Scientist: The target is a DUF5405 family protein from Serratia, possibly just one domain of it, and the binder is a nanobody.

Target sequence: MSYFARTAQGVACYRVDGRYLVTVKEKTYTLHEIRQAEMENVVVIALYSDPLELVSDLINHSLRRKKVNDIAGLIEETQRLANLCRSFIDGGKRAD

Starting nanobody: QVQLQESGGGLVQAGGSLRLSCAGSGRTDDIYVVAWFRQAPGKEREFVSSILWFENTTVYRDSVKGRFTIARDNAANAVYLQMNSLKPEDTAVYYCAARDLFTNDKYWGQGTQVTVSS

Structure prediction before any mutation:
Amino acid sequence: MSYFARTAQGVACYRVDGRYLVTVKEKTYTLHEIRQAEMENVVVIALYSDPLELVSDLINHSLRRKKVNDIAGLIEETQRLANLCRSFIDGGKRAD
Amino acid sequence: QVQLQESGGGLVQAGGSLRLSCAGSGRTDDIYVVAWFRQAPGKEREFVSSILWFENTTVYRDSVKGRFTIARDNAANAVYLQMNSLKPEDTAVYYCAARDLFTNDKYWGQGTQVTVSS
């Protein structure tokens, strides 16, 4: 029987930095932006088979949005965001 | 592919309550966002409330916060809008809308009339 969000039981979901949602459906990783815009409160940015490509794009998207413009800031935000992404990187390896 | 059918509208006195239902059919498996909009005669369609199937995230228009509650019923493949403390200003045709999370495709129902008499 088809019902709203039936696939959610097979989709792992991770919020990152209050701004991004990462969903894992089978072996596909989807990066979403949380926009709090009515029906577009979560909007797809891109799909990935390699989760490290998702992490790279998430970091780049966040850096551009925050207008980080020096090397110290870049290093700090890159490390912080990468650490936040560990949950779905490790979770993907554990198949849960 | 996705069909939405609203129900539960009607005539109610100010201060009363109504419960709207949006039933989904067709390929609803990847519909993770359901929302209610309303349109009064001579006005633009306006957002009322939405629910996202992750962490039960809900959003409400400020003028309905505390009076309206959006909730889901996966067993009935439905989303409800509980409308309490209704005011004449709430009179409108209420539309259910749904969005496929992975394609961003959007679907609309045909609407149900809510009339609040003073």

Where is the site?

Colleague: It spans the target's N-terminal stretch, a face of strands including Leu21, Lys25, His32 and Val42, and a loop bearing Glu38 and Met39. Numbering is sequential along each chain, with no antibody scheme. The structures and effects I describe come from a prediction model and may not reflect real binding.

Scientist: After I31A, does the binder attach better than before?

Colleague: No, it is predicted to attach less well. The binder's Ile31, in CDR1, rests against target Phe4 and makes a backbone hydrogen bond with Ala5. This candidate has no reliable placement, perhaps because alanine is too small to cover that ring.

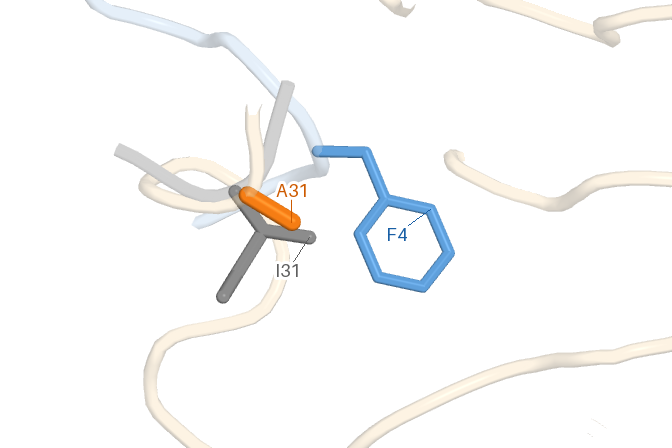
I31A overlaid on the earlier pose near target Phe4, with the old side chain gray, the new one orange and target residues blue. Here and below, any dashes link polar atoms that lie close in one sampled model; some don't hold up in repeat predictions, and the text doesn't count them.

Scientist: Is the effect of D30T/L101H on affinity positive, negative or null?

Colleague: Negative, by prediction. In CDR1, Asp30 hydrogen-bonds to target Thr7 and forms a salt bridge with Lys25, while CDR3's Leu101 lies against target His32 and Val42. Removing a charge or making a greasy contact polar could each hurt, but the pose is uncertain and I can't separate them.

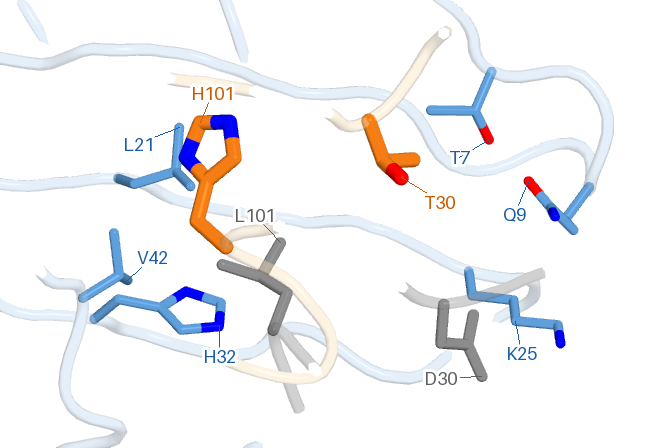
D30T/L101H with target Thr7, Lys25, His32 and Val42.

Scientist: Would ordering L52K/R99Y give me a better binder?

Colleague: No, a worse one is expected, with no dependable pose. CDR2's Leu52 touches target Val42, and CDR3's Arg99 hydrogen-bonds to the backbone of target Met39 and Val42. Lysine may put a charge against a nonpolar surface, and a rigid tyrosine may fit poorly where arginine bends.

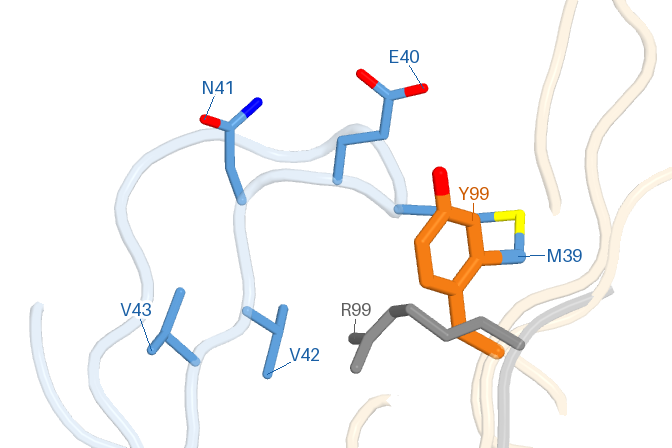
R99Y with target Met39, Asn41 and Val42.

Scientist: Does D29N/F102M improve or worsen binding?

Colleague: It worsens predicted binding. CDR1's Asp29 forms a salt bridge with target Arg6 and hydrogen bonds with Ser2 and Thr7. CDR3's Phe102 leans on target Lys25. The substitutions remove a charge and a flat ring, and either might explain why the pose is unresolved.

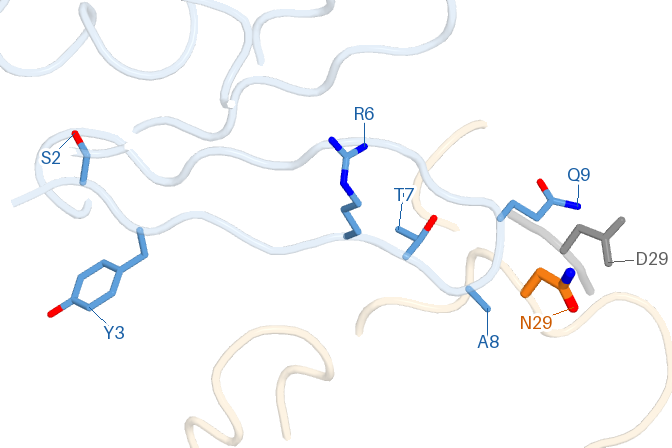
D29N with target Ser2, Arg6 and Thr7.

Scientist: Tell me whether D29N/Y32M affects binding.

Colleague: It seems to: modelled binding weakens, and the placement is unclear. Besides the charge at 29, this removes CDR1's Tyr32, which covers target Ala5 and hydrogen-bonds to Thr7 and the Ala8 backbone. Methionine has no hydroxyl for such bonds, though its share of the loss is unknown.

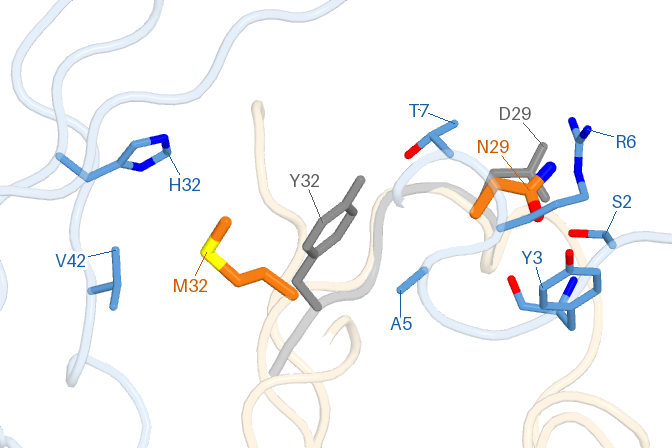
D29N/Y32M overlaid on the earlier pose, with target Ala5, Arg6 and Thr7.

Scientist: Does binding get worse or better with G26Q/T28I?

Colleague: Worse, most likely, as the prediction finds no settled pose. In CDR1, Gly26's backbone bonds to target Ser2, and Thr28 hydrogen-bonds to Ser2 and the Tyr3 backbone. Glutamine may restrict the loop where glycine is flexible, and isolectric though it is with threonine, isoleucine lacks its polar group.

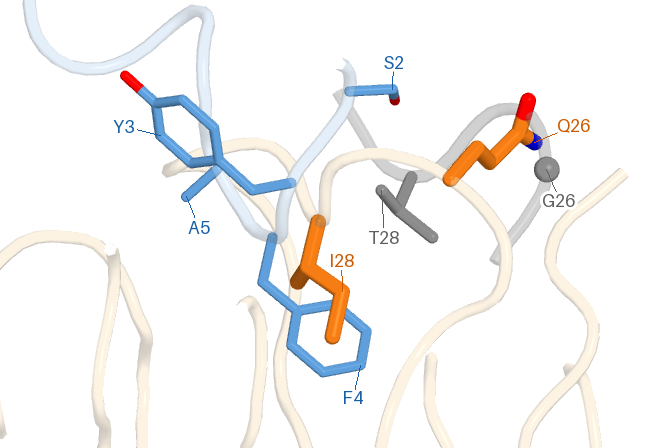
G26Q/T28I overlaid on the earlier pose, with target Ser2, Tyr3 and Phe4.

Scientist: Does the binder attach better after D30E/S50G?

Colleague: No, less well in the model, with no trustworthy pose. Glutamate keeps Asp30's charge, but its extra length may spoil the bonds to target Thr7 and Lys25. CDR2's Ser50 only grazes target Glu38 and Asn41, although glycine there could loosen the binder itself.

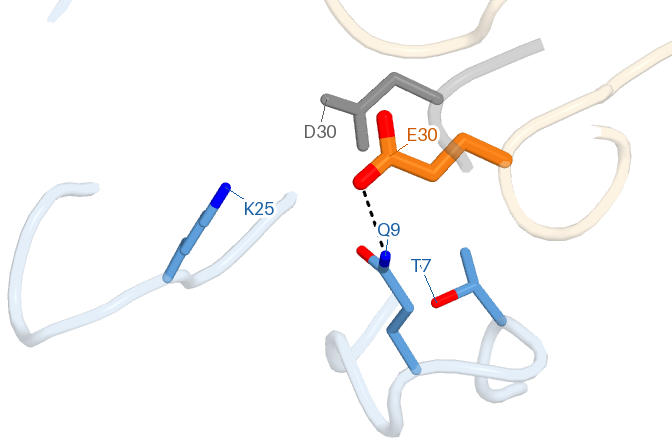
D30E with target Thr7, Gln9 and Lys25.

Scientist: Is the effect of T28Q/R99P positive, negative or null?

Colleague: Predicted to be about null. Neither new residue keeps a lasting contact, and the binder shifts. Its Leu4 leaves target Phe4, and its Arg27 comes near the like-charged target Lys25, but its Tyr32 gains target Leu21 and His32. Gains may offset losses. The starting design remains the current lead.

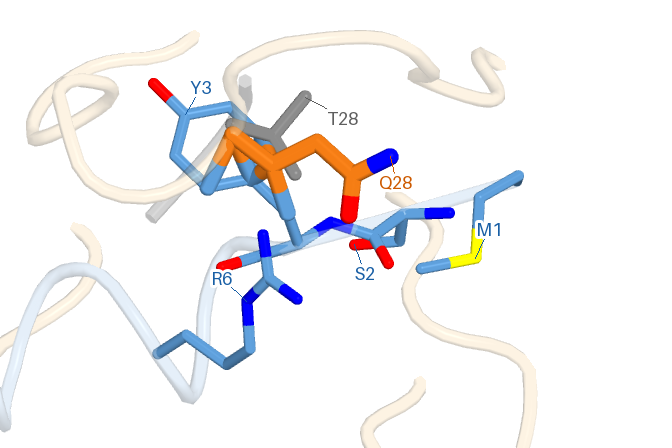
T28Q with the old binder laid onto the new pose, near target Ser2, Tyr3 and Arg6.

Scientist: Would ordering D29N alone give me a better binder?

Colleague: No, a predicted worse one, without a clear pose. Asparagine is about aspartate's size but neutral, so I infer that the salt bridge to target Arg6 matters in the starting pose. This substitution could account for both earlier candidates that contain it.

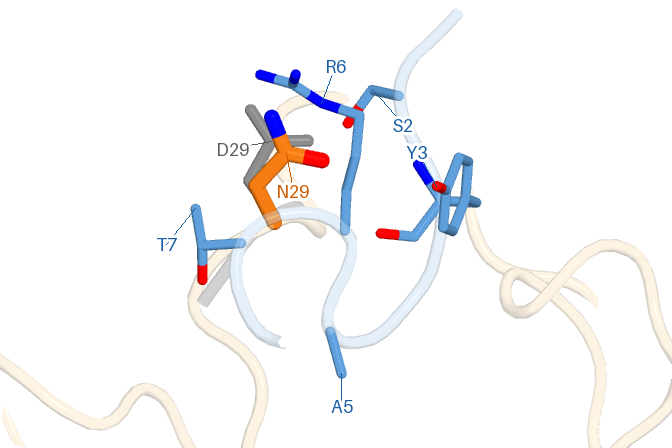
D29N overlaid on the earlier pose, with target Ser2, Arg6 and Thr7.

Scientist: Does S50R/L101H improve or worsen binding?

Colleague: It worsens computed binding greatly, leaving the placement in doubt. Arginine may crowd the space between the binder's small Ser50 and target Glu38 and Asn41. Histidine again replaces the leucine against target His32 and Val42. Both candidates with L101H decline, but neither isolates it.

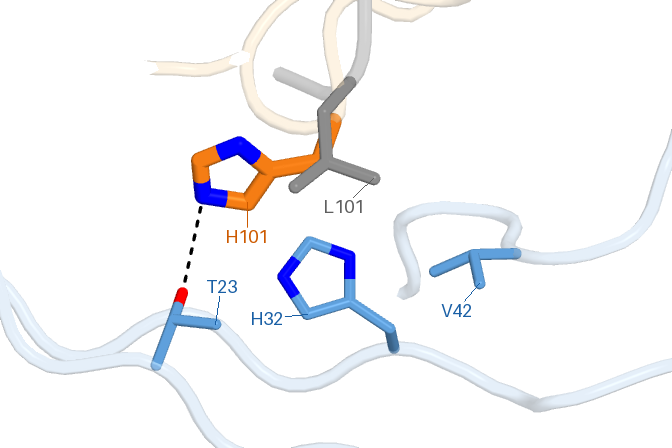
L101H with target Thr23, His32 and Val42.

Scientist: Tell me whether R99N affects binding.

Colleague: It seems to: predicted binding improves, making this the current lead. Arg99's bonds to the target backbone give way to Asn99 touching and hydrogen-bonding with target Asn41. The binder shifts, so its Tyr32 reaches target Leu21 and Glu40, while its Leu4 and Thr28 leave target Phe4. A short polar side chain probably suits this new seating.

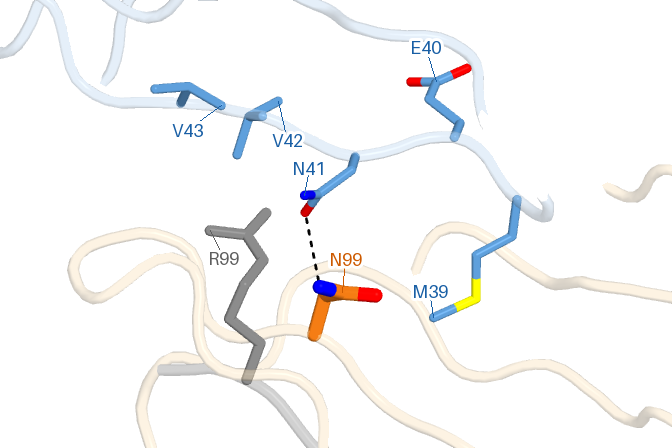
R99N with target Met39, Asn41 and Val42.

Scientist: Does binding get worse or better with L52V/L101A?

Colleague: Most likely neither, says the prediction, so the current lead stays. Leu52 now sits against target Glu40, which valine only brushes. Ala101 loses leucine's side-chain contact with target Thr23 and His32 but keeps the backbone bond to His32. A new salt bridge from framework Arg45 to target Glu38 may compensate.

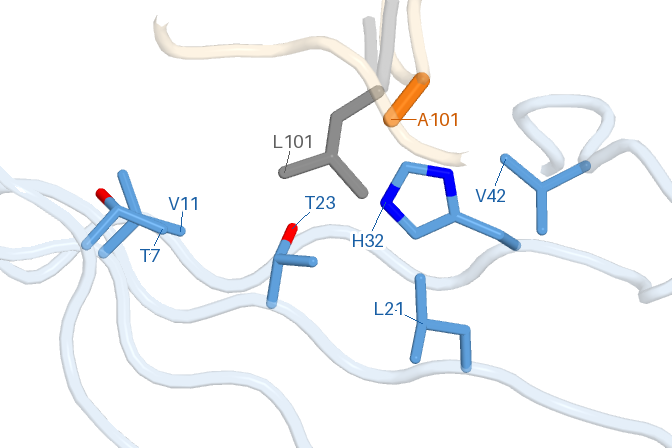
L101A with target Thr23, His32 and Val42.

Scientist: After T28V/N99Y, does the binder attach better?

Colleague: No, it is expected to attach far less well, with no reliable pose. Thr28 has no persistent target contact in the current lead, whereas Asn99 bonds to target Asn41. Tyrosine may be too bulky there, consistent with the earlier R99Y candidate, but valine could contribute too.

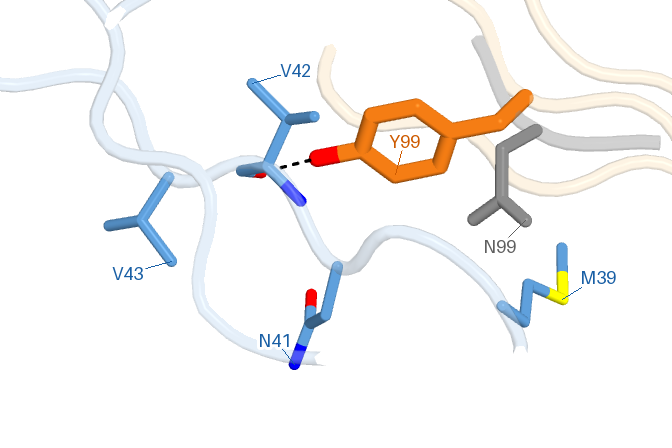
N99Y with target Met39, Asn41 and Val42.

Scientist: Is the effect of T28L positive, negative or null?

Colleague: Strongly negative in the prediction, and the pose becomes uncertain. Contacts don't explain it, since Thr28 has no stable target partner. Perhaps a polar residue there helps shape CDR1. That would fit glutamine being tolerated, and isoleucine and valine appearing in weaker candidates.

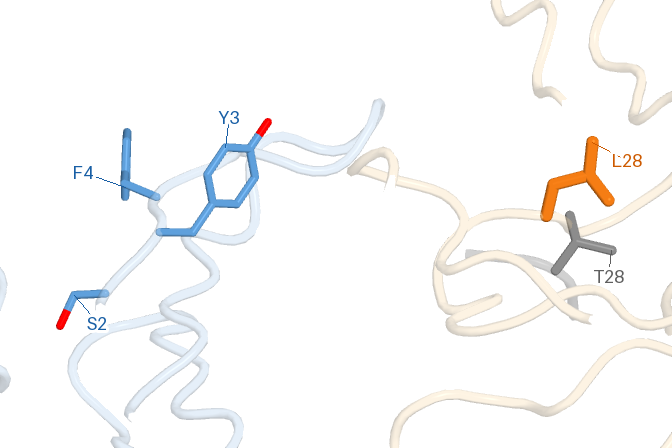
T28L with target Ser2, Tyr3 and Phe4.

Scientist: Would ordering T28F/E55A give me a better binder?

Colleague: No, a worse one by prediction, with no convincing placement. It puts another hydrophobic residue at 28 and removes the salt bridge from CDR2's Glu55 to target Arg15. Either could be responsible.

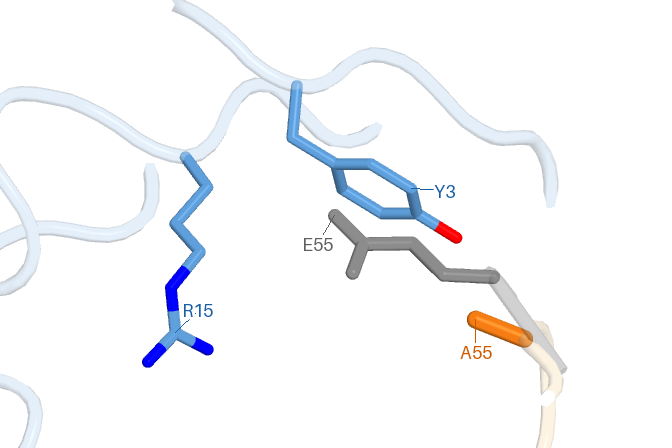
E55A with target Tyr3 and Arg15.

Scientist: Does A98K/F102T improve or worsen binding?

Colleague: It worsens modelled binding sharply, and no pose is well supported. CDR3's Ala98 just skims target Met39, and lysine may not fit there. Phe102 spreads over target Lys25, Thr30 and His32, a surface threonine is probably too small to cover.

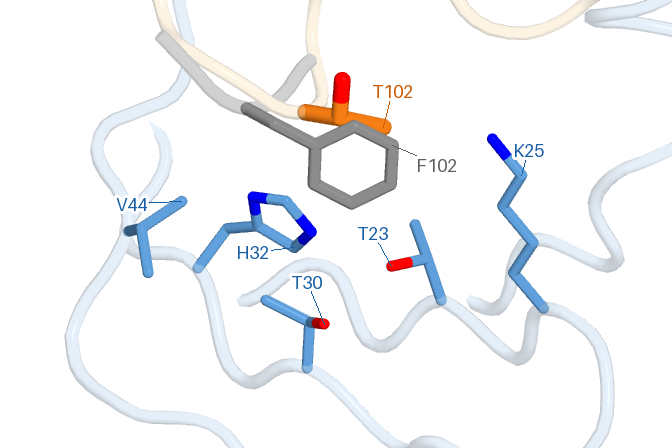
F102T overlaid on the earlier pose, with target Lys25, Thr30 and His32.

Scientist: Tell me whether D30Y/L52V affects binding.

Colleague: It seems to: predicted binding improves greatly, and this becomes the current lead. Asp30's salt bridge gives way to Tyr30 lying against target Gln9, Val11 and Lys25, with a hydrogen bond to that lysine. Val52 has little contact, Arg45 pairs with target Glu38, and Asn99 switches to the target's Glu40 backbone. The ring plausibly covers surface that threonine and glutamate cannot. L52V also appears in a neutral candidate, which points toward tyrosine without isolating it.

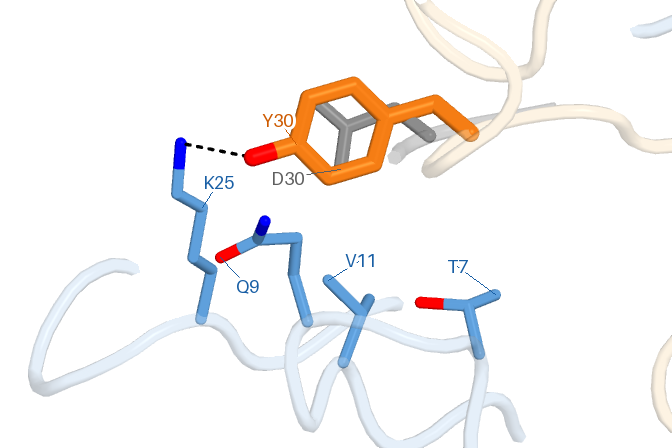
D30Y with target Gln9, Val11 and Lys25.

Scientist: Does binding get worse or better with D29P/W53L?

Colleague: Better, most likely, so this predicted gain is carried forward. By now Asp29 bonds to target Thr7 and Gln9, with no salt bridge to Arg6, which may be why its charge is dispensable. Pro29 instead rests against target Tyr3, as does Thr28, and the backbones of binder Ser25 and Arg27 bond to that tyrosine. In CDR2, Leu53 meets target Phe4, where Trp53 had no steady partner. Proline may stiffen the loop and leucine may fit more snugly, but the credit can't be divided.

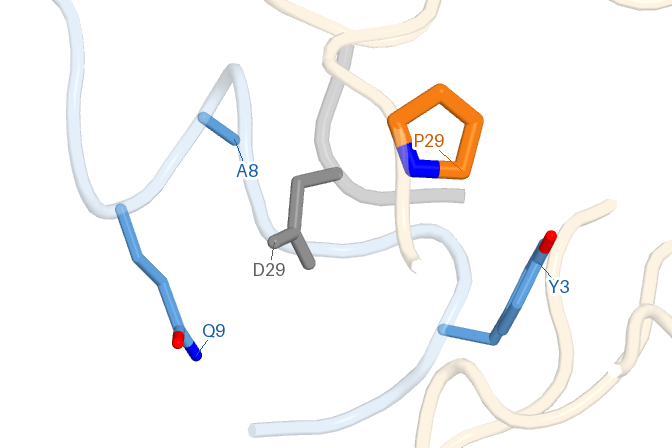
D29P with target Tyr3, Ala8 and Gln9.

Scientist: Which design comes out best overall?

Colleague: The one carrying D29P/D30Y/L52V/W53L/R99N. It is predicted to bind far better than the start, with a confidently modelled interface.

Its sequence: QVQLQESGGGLVQAGGSLRLSCAGSGRTPYIYVVAWFRQAPGKEREFVSSIVLFENTTVYRDSVKGRFTIARDNAANAVYLQMNSLKPEDTAVYYCAANDLFTNDKYWGQGTQVTVSS

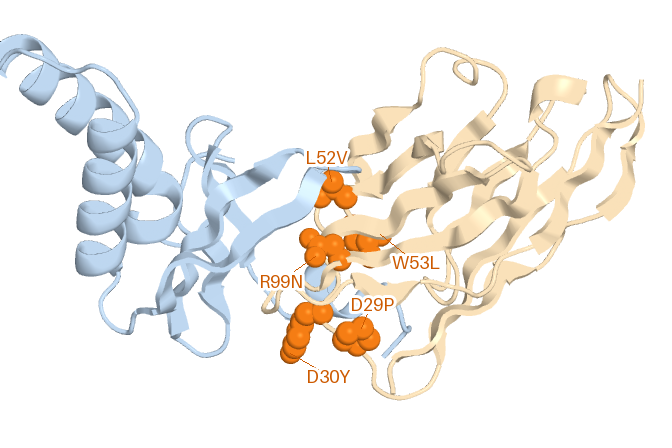
The whole final complex, with the target pale blue, the binder pale orange and side chains that differ from the start as orange spheres.

Scientist: So what does this target want from a binder?

Colleague: The predictions favor a nonpolar cradle for target Phe4, built from binder Leu4, Ile31, Val34, Leu53 and Val79, with Pro29 against target Tyr3. They favor aromatics across the strands: binder Tyr30 and Phe102 at target Val11 and Lys25, and binder Tyr32 and Phe54 at target Leu21. The binder's Phe37 and Phe47 cover target Met39.

On the polar side, they favor a short hydrogen-bonding residue at binder position 99, near target Asn41, and salt bridges from binder Glu55 to target Arg15 and from binder Arg45 to target Glu38. Several of these contacts are never varied, so their importance is inferred from the structure.

The clearest things to avoid are alanine at binder position 31, leucine at 28 and, in the starting pose, asparagine at 29. Other hydrophobic residues at 28, tyrosine at 99, histidine at 101, long basic residues at 50 or 98, and losing the ring at 102 also look unfavorable, though only from combined substitutions.